# Nanobody swaps against prefoldin subunit 2

The target is prefoldin subunit 2 from Ustilaginomycotina.

Target sequence: MALRIQQRRNELQTIVEKIGEIESDADEHRLVIKTLKEVHEREPDRTCFRLVGGVLVERTVKDVLGTLQTTMDGLNKVLVELAKQYKARESELLEMQRELDA

Starting nanobody, numbered sequentially along the chain: QVQLQESGGGLVQAGGSLRLSCAGSGRTSSIYIMAWFRQAPGKEREFVSSIRLSSGTTVYRDSVKGRFTIARDNAANAVYLQMNSLKPEDTAVYYCAAVDRVVMLAYWGQGTQVTVSS

Here is the predicted structure of the unmutated complex.
């Protein structure tokens, strides 16, 4: 019982850490997307760069914005899934603690 | 805004050398990479070399390694491309580019013609 409770705590901590990483990444994407939307309204074909192996590859604001929006959608889906996993594990831990305290 | 002005292009014999200069002015504080690109007639513009302004780290297209050297002068907001052992395939308009760190937006110069003859 005590070992299983500690295993569940460790699993919850891992999920929390992953959620934090994903939320930070999503926030960074949100700020960049806001800036690029402003540029896109005026200059959708303006050059951006992507680094590929240290080499600068030409892209457009329109292309980069589309890619970032897709990535942002993916990050949000991962956050929803991690929140579901956290809630399930937390409920299991609380039940295990009630059993121990009884 | 960042403004870039290239200079130093011209006509040179194969095996010869040229030194290109690119001077930047305006709001340069967000610029962290300066680079050279080139475009030959009928071809897409291609990467030649870059330098990170903070570290001096350089990157070169494979076909120019050992022949071209990029250097910076941060006090002058300038970058240089020393081109040695020039070949006819190096003939192109050479463009200076500056890269904004936040969203990787590009600023371009007007270009300078480099022509390498046999």
């Amino acid at each position: 019982m005590a070992l299983r409770i500690q295993q569940r705590r460790n699993e919850l901590q891992t999920i929390v850490e992953k959620i934090g990483e994903i939320e930070s990444d999503a926030d960074e994407h949100r700020l960049v997307i806001k800036t690029l939307k402003e540029v896109h309204e005026r200059e959708p074909d303006r050059t951006c760069f992507r680094l590929v192996g240290g080499v600068l590859v030409e892209r457009t604001v329109k292309d980069v914005l589309g890619t970032l929006q897709t990535t942002m959608d993916g990050l949000n889906k991962v956050l929803v899934e991690l929140a579901k996993q956290y809630k399930a594990r937390e409920s299991e831990l609380l039940e295990m603690q009630r059993e121990l305290d009884a | 805004q960042v403004q870039l002005q290239e200079s130093g292009g011209g006509l040179v014999q194969a095996g010869g050398s040229l030194r290109l200069s690119c001077a930047g002015s305006g709001r340069t504080s967000s610029i962290y990479i300066m680079a050279w690109f080139r475009q030959a007639p009928g071809k897409e513009r291609e990467f030649v070399s870059s330098i990170r302004l903070s570290s001096g780290t350089t990157v070169y297209r494979d076909s120019v390694k050992g022949r071209f050297t990029i250097a910076r002068d941060n006090a002058a907001n300038a970058v240089y491309l020393q081109m040695n052992s020039l070949k006819p395939e190096d003939t192109a308009v050479y463009y200076c580019a500056a890269v904004d760190r936040v969203v990787m937006l590009a600023y371009w110069g007007q270009g300078t013609q480099v022509t390498v003859s046999s």

All structures and outcomes here are computed by a prediction model, not measured, and real binding may differ.

## L105D

Problem: What happens when Leu105, in the binder's CDR3 loop, becomes aspartate?

Solution: The candidate ranks worse than the starting design, which remains the reference. The swap trades a hydrophobic side chain for a short, charged one, but neither design docks reliably, so contacts cannot explain the drop.

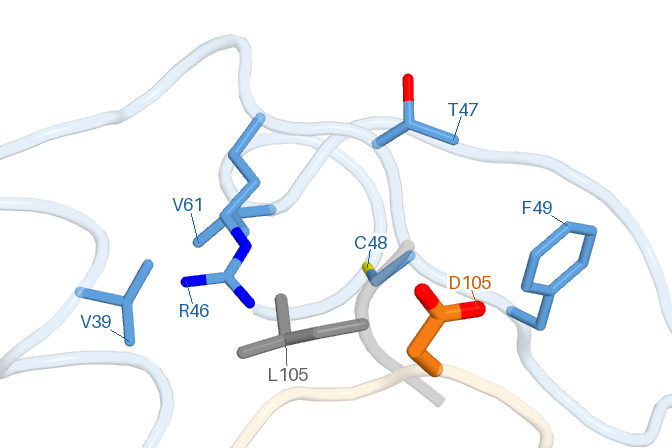
L105D near target Val39, Arg46 and Cys48, with the old side chain gray, the new one orange and target residues blue. The close-ups each come from a single predicted structure, whose polar contacts are dashed; the text counts only contacts that most of the models share.

## A97Y and A106V

Problem: How does the binder fare with larger side chains replacing Ala97 and Ala106 in CDR3?

Solution: Predicted binding is reduced. The binder's placement is uncertain before and after, and the two swaps cannot be judged separately.

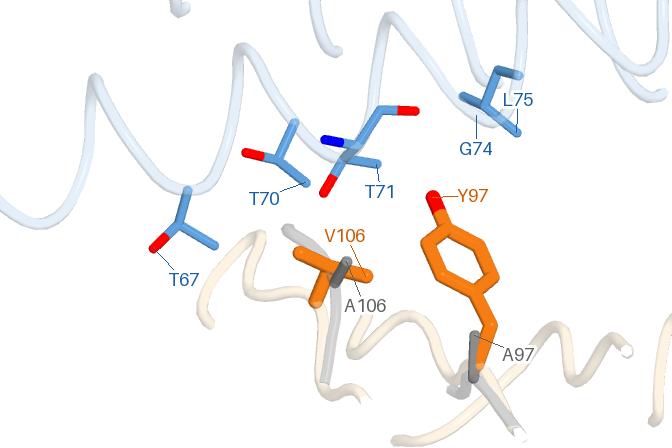
A97Y and A106V near target Thr67, Thr70 and Thr71, with the old binder laid onto the new pose.

## M104F and L105E

Problem: What follows from an aromatic ring at binder position 104 and an acid at 105?

Solution: Computed binding goes down. The pair replaces a flexible methionine and adds a negative charge to CDR3, with no dependable pose to show which matters.

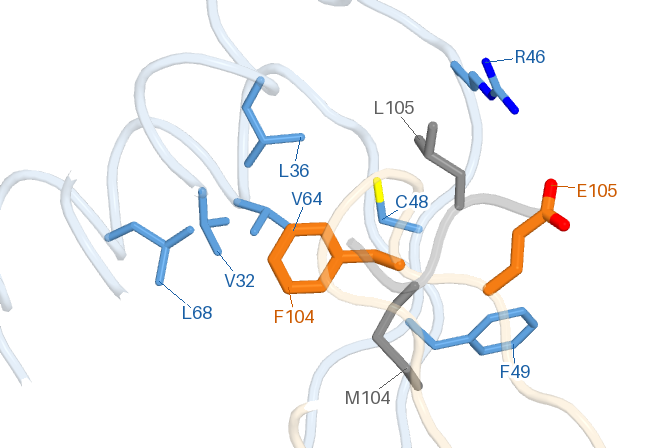
M104F and L105E near target Leu36, Arg46 and Phe49.

## Y32W and L105K

Problem: What about tryptophan in the binder's CDR1, together with a positive charge at 105?

Solution: This candidate ranks worse, and its position on the target is unresolved. Designs with either charge at 105 fall below the leucine original, though only aspartate is tested alone.

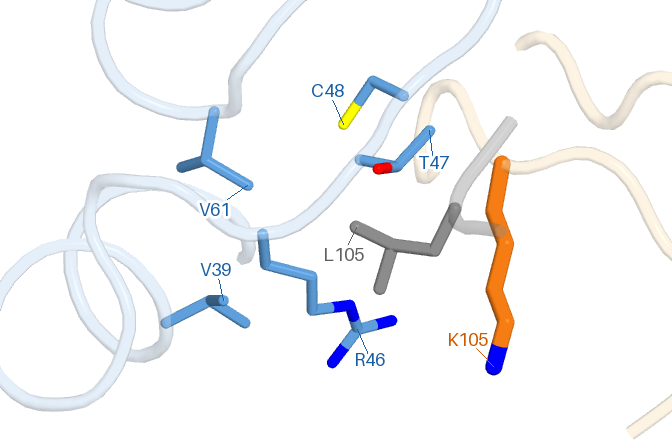
L105K near target Val39, Arg46 and Cys48.

## V102R and V103T

Problem: What happens when the neighboring CDR3 residues Val102 and Val103 both become polar?

Solution: Predicted binding is greatly improved, and this candidate becomes the reference. The binder now has a well-defined pose. Its Thr103 rests against Thr35 and Leu36 on a target helix, while Arg102 only grazes target Val32.

Threonine keeps valine's branched shape but replaces a methyl group with a hydroxyl, which may suit a partly exposed helix surface. Since the swaps arrive together, neither can take sole credit.

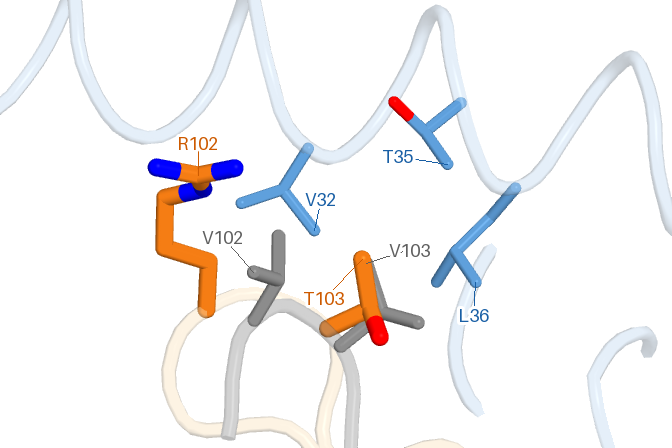
V102R and V103T beside target Val32, Thr35 and Leu36.

## T103I and M104N

Problem: How does CDR3 respond to a hydrophobic residue at 103 and a polar one at 104?

Solution: The candidate ranks far worse and loses the defined pose. In the reference, binder Thr103 meets the helix, while Met104 lies against target Phe49 and Leu51 and forms a backbone-to-backbone hydrogen bond with Phe49. Asparagine could keep that bond but is a poor match for those hydrophobic strand residues. Isoleucine may also contribute by removing the hydroxyl at 103.

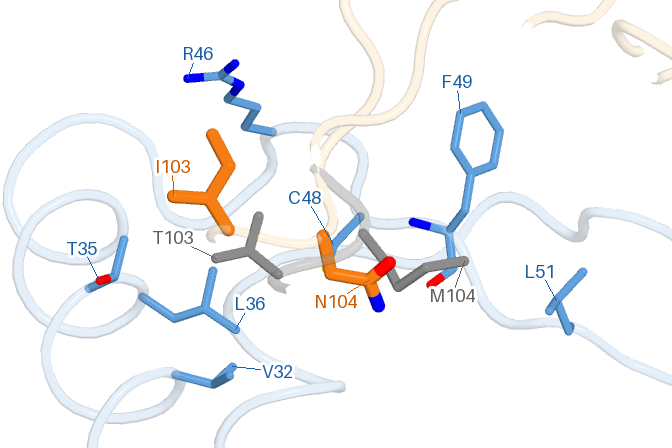
T103I and M104N near target Thr35, Phe49 and Leu51, with the candidate laid onto the earlier pose.

## L105W

Problem: What does tryptophan alone do at binder position 105?

Solution: It is predicted to destabilize the complex severely. Leu105 nestles among target Leu36 and Val39 on the helix, Arg46 in a loop and Cys48 on a strand. With tryptophan, no reliable pose remains. Because the new residue is also hydrophobic, the likely cause is that its broad, rigid ring system does not fit.

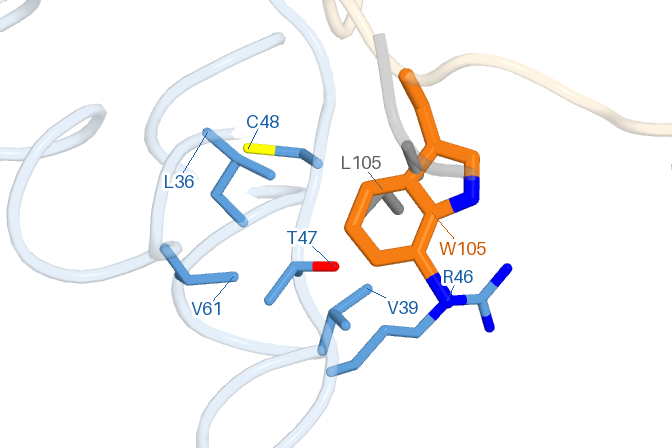
L105W near target Leu36, Val39, Arg46 and Cys48.

## S50L and L105V

Problem: What comes of enlarging binder Ser50 in CDR2 while shortening Leu105?

Solution: Computed binding goes down sharply, and the docking becomes uncertain. Ser50 only brushes target Leu56, and leucine could crowd that spot. Valine at 105 may be too short to fill the space between Leu36, Val39 and Cys48. Either swap could be responsible.

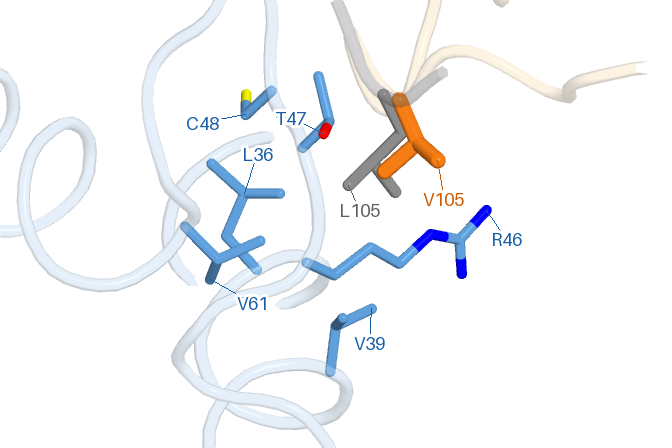
L105V near target Leu36, Val39 and Cys48, with the candidate laid onto the earlier pose.

## M104Y and L105Y

Problem: How do tyrosines at binder positions 104 and 105 compare with the reference?

Solution: Predicted binding is much reduced, with no settled pose. The packing of Met104 on target Phe49 and Leu51 and of Leu105 between helix and strand is no longer seen. Stiff rings with polar tips probably follow these surfaces less well than aliphatic chains do.

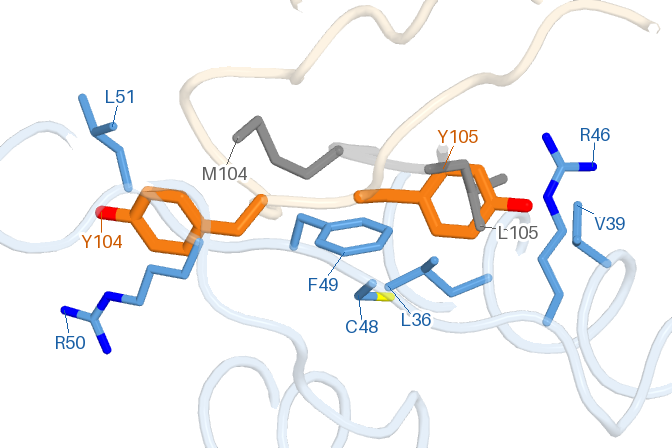
M104Y and L105Y near target Leu36, Phe49 and Leu51.

## L105Q and A106N

Problem: What if binder Leu105 and Ala106 both take amide side chains?

Solution: The pair is predicted to destabilize the complex strongly, leaving the binder without a clear placement. Glutamine puts a polar group where leucine meets mostly hydrophobic neighbors. Ala106 sits against target Thr47 and Phe49, and its backbone makes hydrogen bonds to Arg46 and the Thr47 backbone. Asparagine may be too large for so close an approach, though its effect is not isolated.

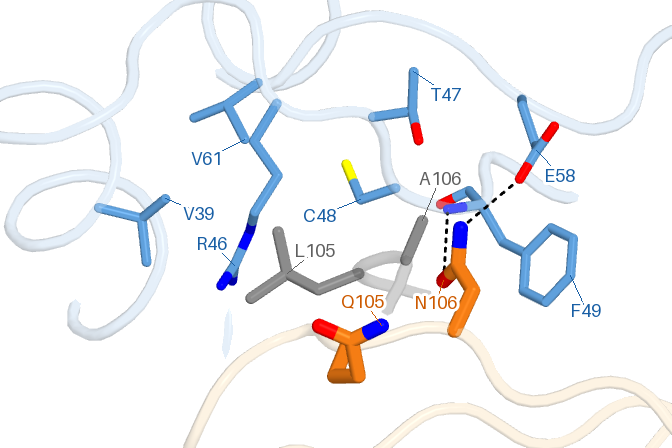
L105Q and A106N near target Val39, Thr47 and Phe49.

## A106G

Problem: What is the effect of removing the methyl group of binder Ala106?

Solution: Predicted binding is improved, and this candidate becomes the reference. Gly106 keeps the backbone hydrogen bond with target Thr47 but gives up alanine's packing and the bond to Arg46. Binder Trp108 gains a hydrogen bond to Thr47, while binder Val59 loses contact with target Gly54 and Thr103 with Leu36.

The gain comes despite these losses, so the contacts explain it only partly. Glycine's small size and flexibility may let the loop settle more comfortably against the strand.

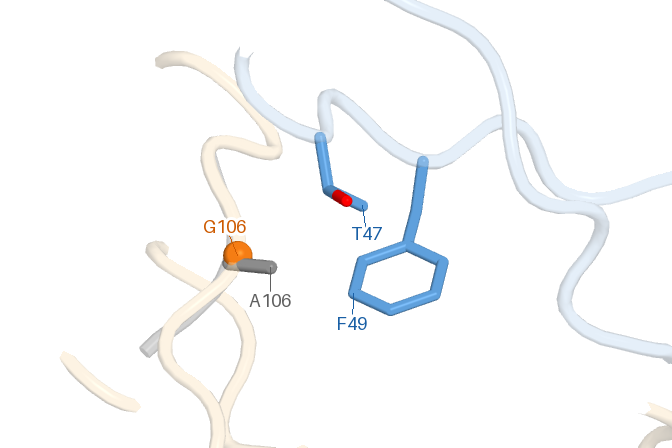
A106G beside target Thr47 and Phe49.

## I33T and Y107K

Problem: What changes with threonine at binder position 33 in CDR1 and lysine at 107 in CDR3?

Solution: Predicted binding is essentially unchanged, so the reference stays. Ile33 packs against target Leu56, which the smaller threonine hardly reaches. Tyr107 skims target Arg46, whereas lysine places a like charge near it. Binder Ala97 also loses contact with target Phe49. These changes look unfavorable, and the contacts do not explain why they cost so little.

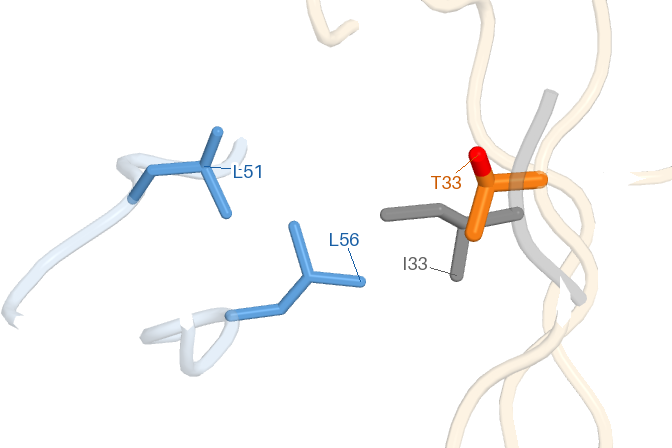
I33T beside target Leu51 and Leu56.

## Y32F and D100E

Problem: How does the binder fare when Tyr32 in CDR1 loses its hydroxyl and Asp100 in CDR3 grows by a carbon?

Solution: Computed binding goes up, and both swaps enter the new reference. Tyr32 makes slight contact with target Leu51, but Phe32 has no lasting target contact, nor does either acid at 100. Binder Met104, however, packs on Leu51 more consistently than in the previous reference. The benefit is probably indirect, perhaps through loop shape, and cannot be assigned to one swap.

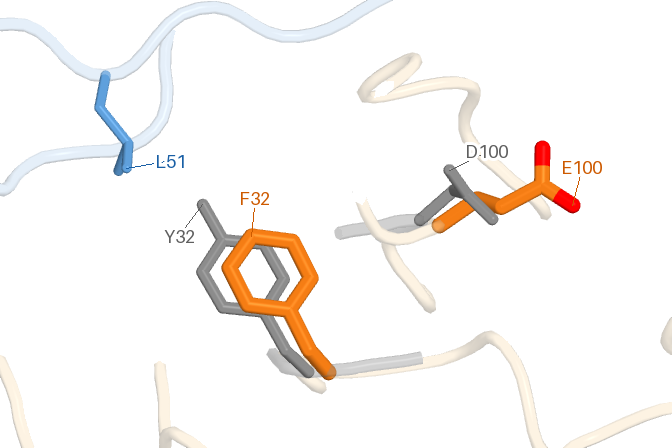
Y32F and D100E with target Leu51.

## R102K

Problem: What happens when lysine replaces binder Arg102?

Solution: The candidate ranks about level with the reference, which keeps arginine. Both long, positive side chains just reach target Val32, suggesting that arginine's particular head group matters little here.

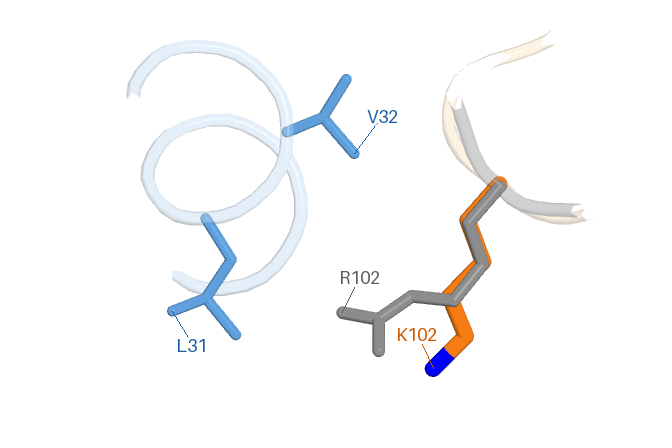
R102K near target Leu31 and Val32.

## R52S and G106R

Problem: What results from removing the binder's arginine at 52 in CDR2 and introducing one at 106?

Solution: Computed binding goes down steeply, and the pose is no longer trustworthy. Arg52 has only marginal contact with target Leu51, whereas Gly106 bonds directly to the backbone of target Thr47. A bulky side chain at that close approach is the likelier cause, although the loss of Arg52 is not tested alone.

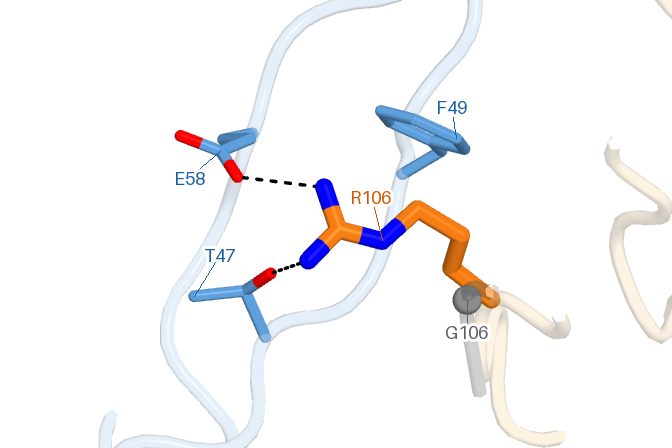
G106R near target Thr47, Phe49 and Glu58.

## R102L

Problem: What does an uncharged leucine do in place of binder Arg102?

Solution: Predicted binding is about the same, and the swap is not carried forward. Leucine lightly touches target Glu28 as well as Val32. With arginine, lysine and leucine performing alike, positive charge seems unnecessary here. This hints that Thr103 matters more in the earlier V102R and V103T gain, but valine is never restored at 102 to check.

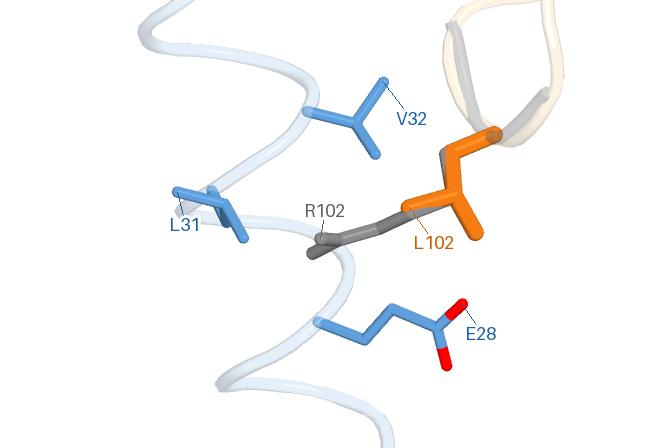
R102L near target Glu28, Leu31 and Val32.

## The final design and the target's preferences

The best design carries Y32F, D100E, V102R, V103T and A106G. It ranks far better than the start and has a confidently predicted interface.

Final sequence: QVQLQESGGGLVQAGGSLRLSCAGSGRTSSIFIMAWFRQAPGKEREFVSSIRLSSGTTVYRDSVKGRFTIARDNAANAVYLQMNSLKPEDTAVYYCAAVERRTMLGYWGQGTQVTVSS

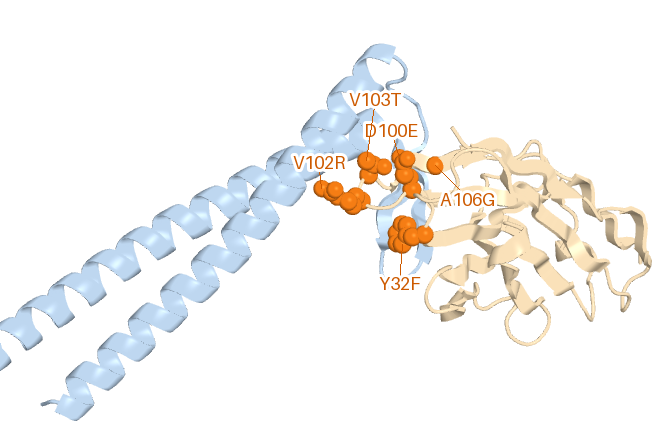
The final complex, with the target pale blue, the binder pale orange and side chains that differ from the start shown as orange spheres.

The predictions favor a CDR3 that runs along the target's strand, with backbone hydrogen bonds from binder Met104 to target Phe49 and from Gly106 to Thr47. They favor threonine at 103 against target Thr35, a flexible hydrophobic chain at 104 over Phe49 and Leu51, and leucine at 105 among Leu36, Val39, Arg46 and Cys48. At 106, glycine does best.

Hydrophobic binder residues cover the rest of the strand surface. Phe37 and Val99 meet target Phe49 and Leu56, Ala97 meets Phe49, Ile33 meets Leu51 and Leu56, and Phe47 meets Val55 and Leu56. In the framework, Arg45 forms a salt bridge with target Glu58, and Trp108 bonds to Thr47 while packing on it, Phe49 and Glu58. Most of these positions are never varied, so their roles rest on the modelled structure.

Binder position 102 tolerates charged or hydrophobic side chains. The predictions argue against replacing Leu105, against aromatic or polar residues at 104, and against anything larger than alanine at 106, though most of that evidence comes from paired swaps.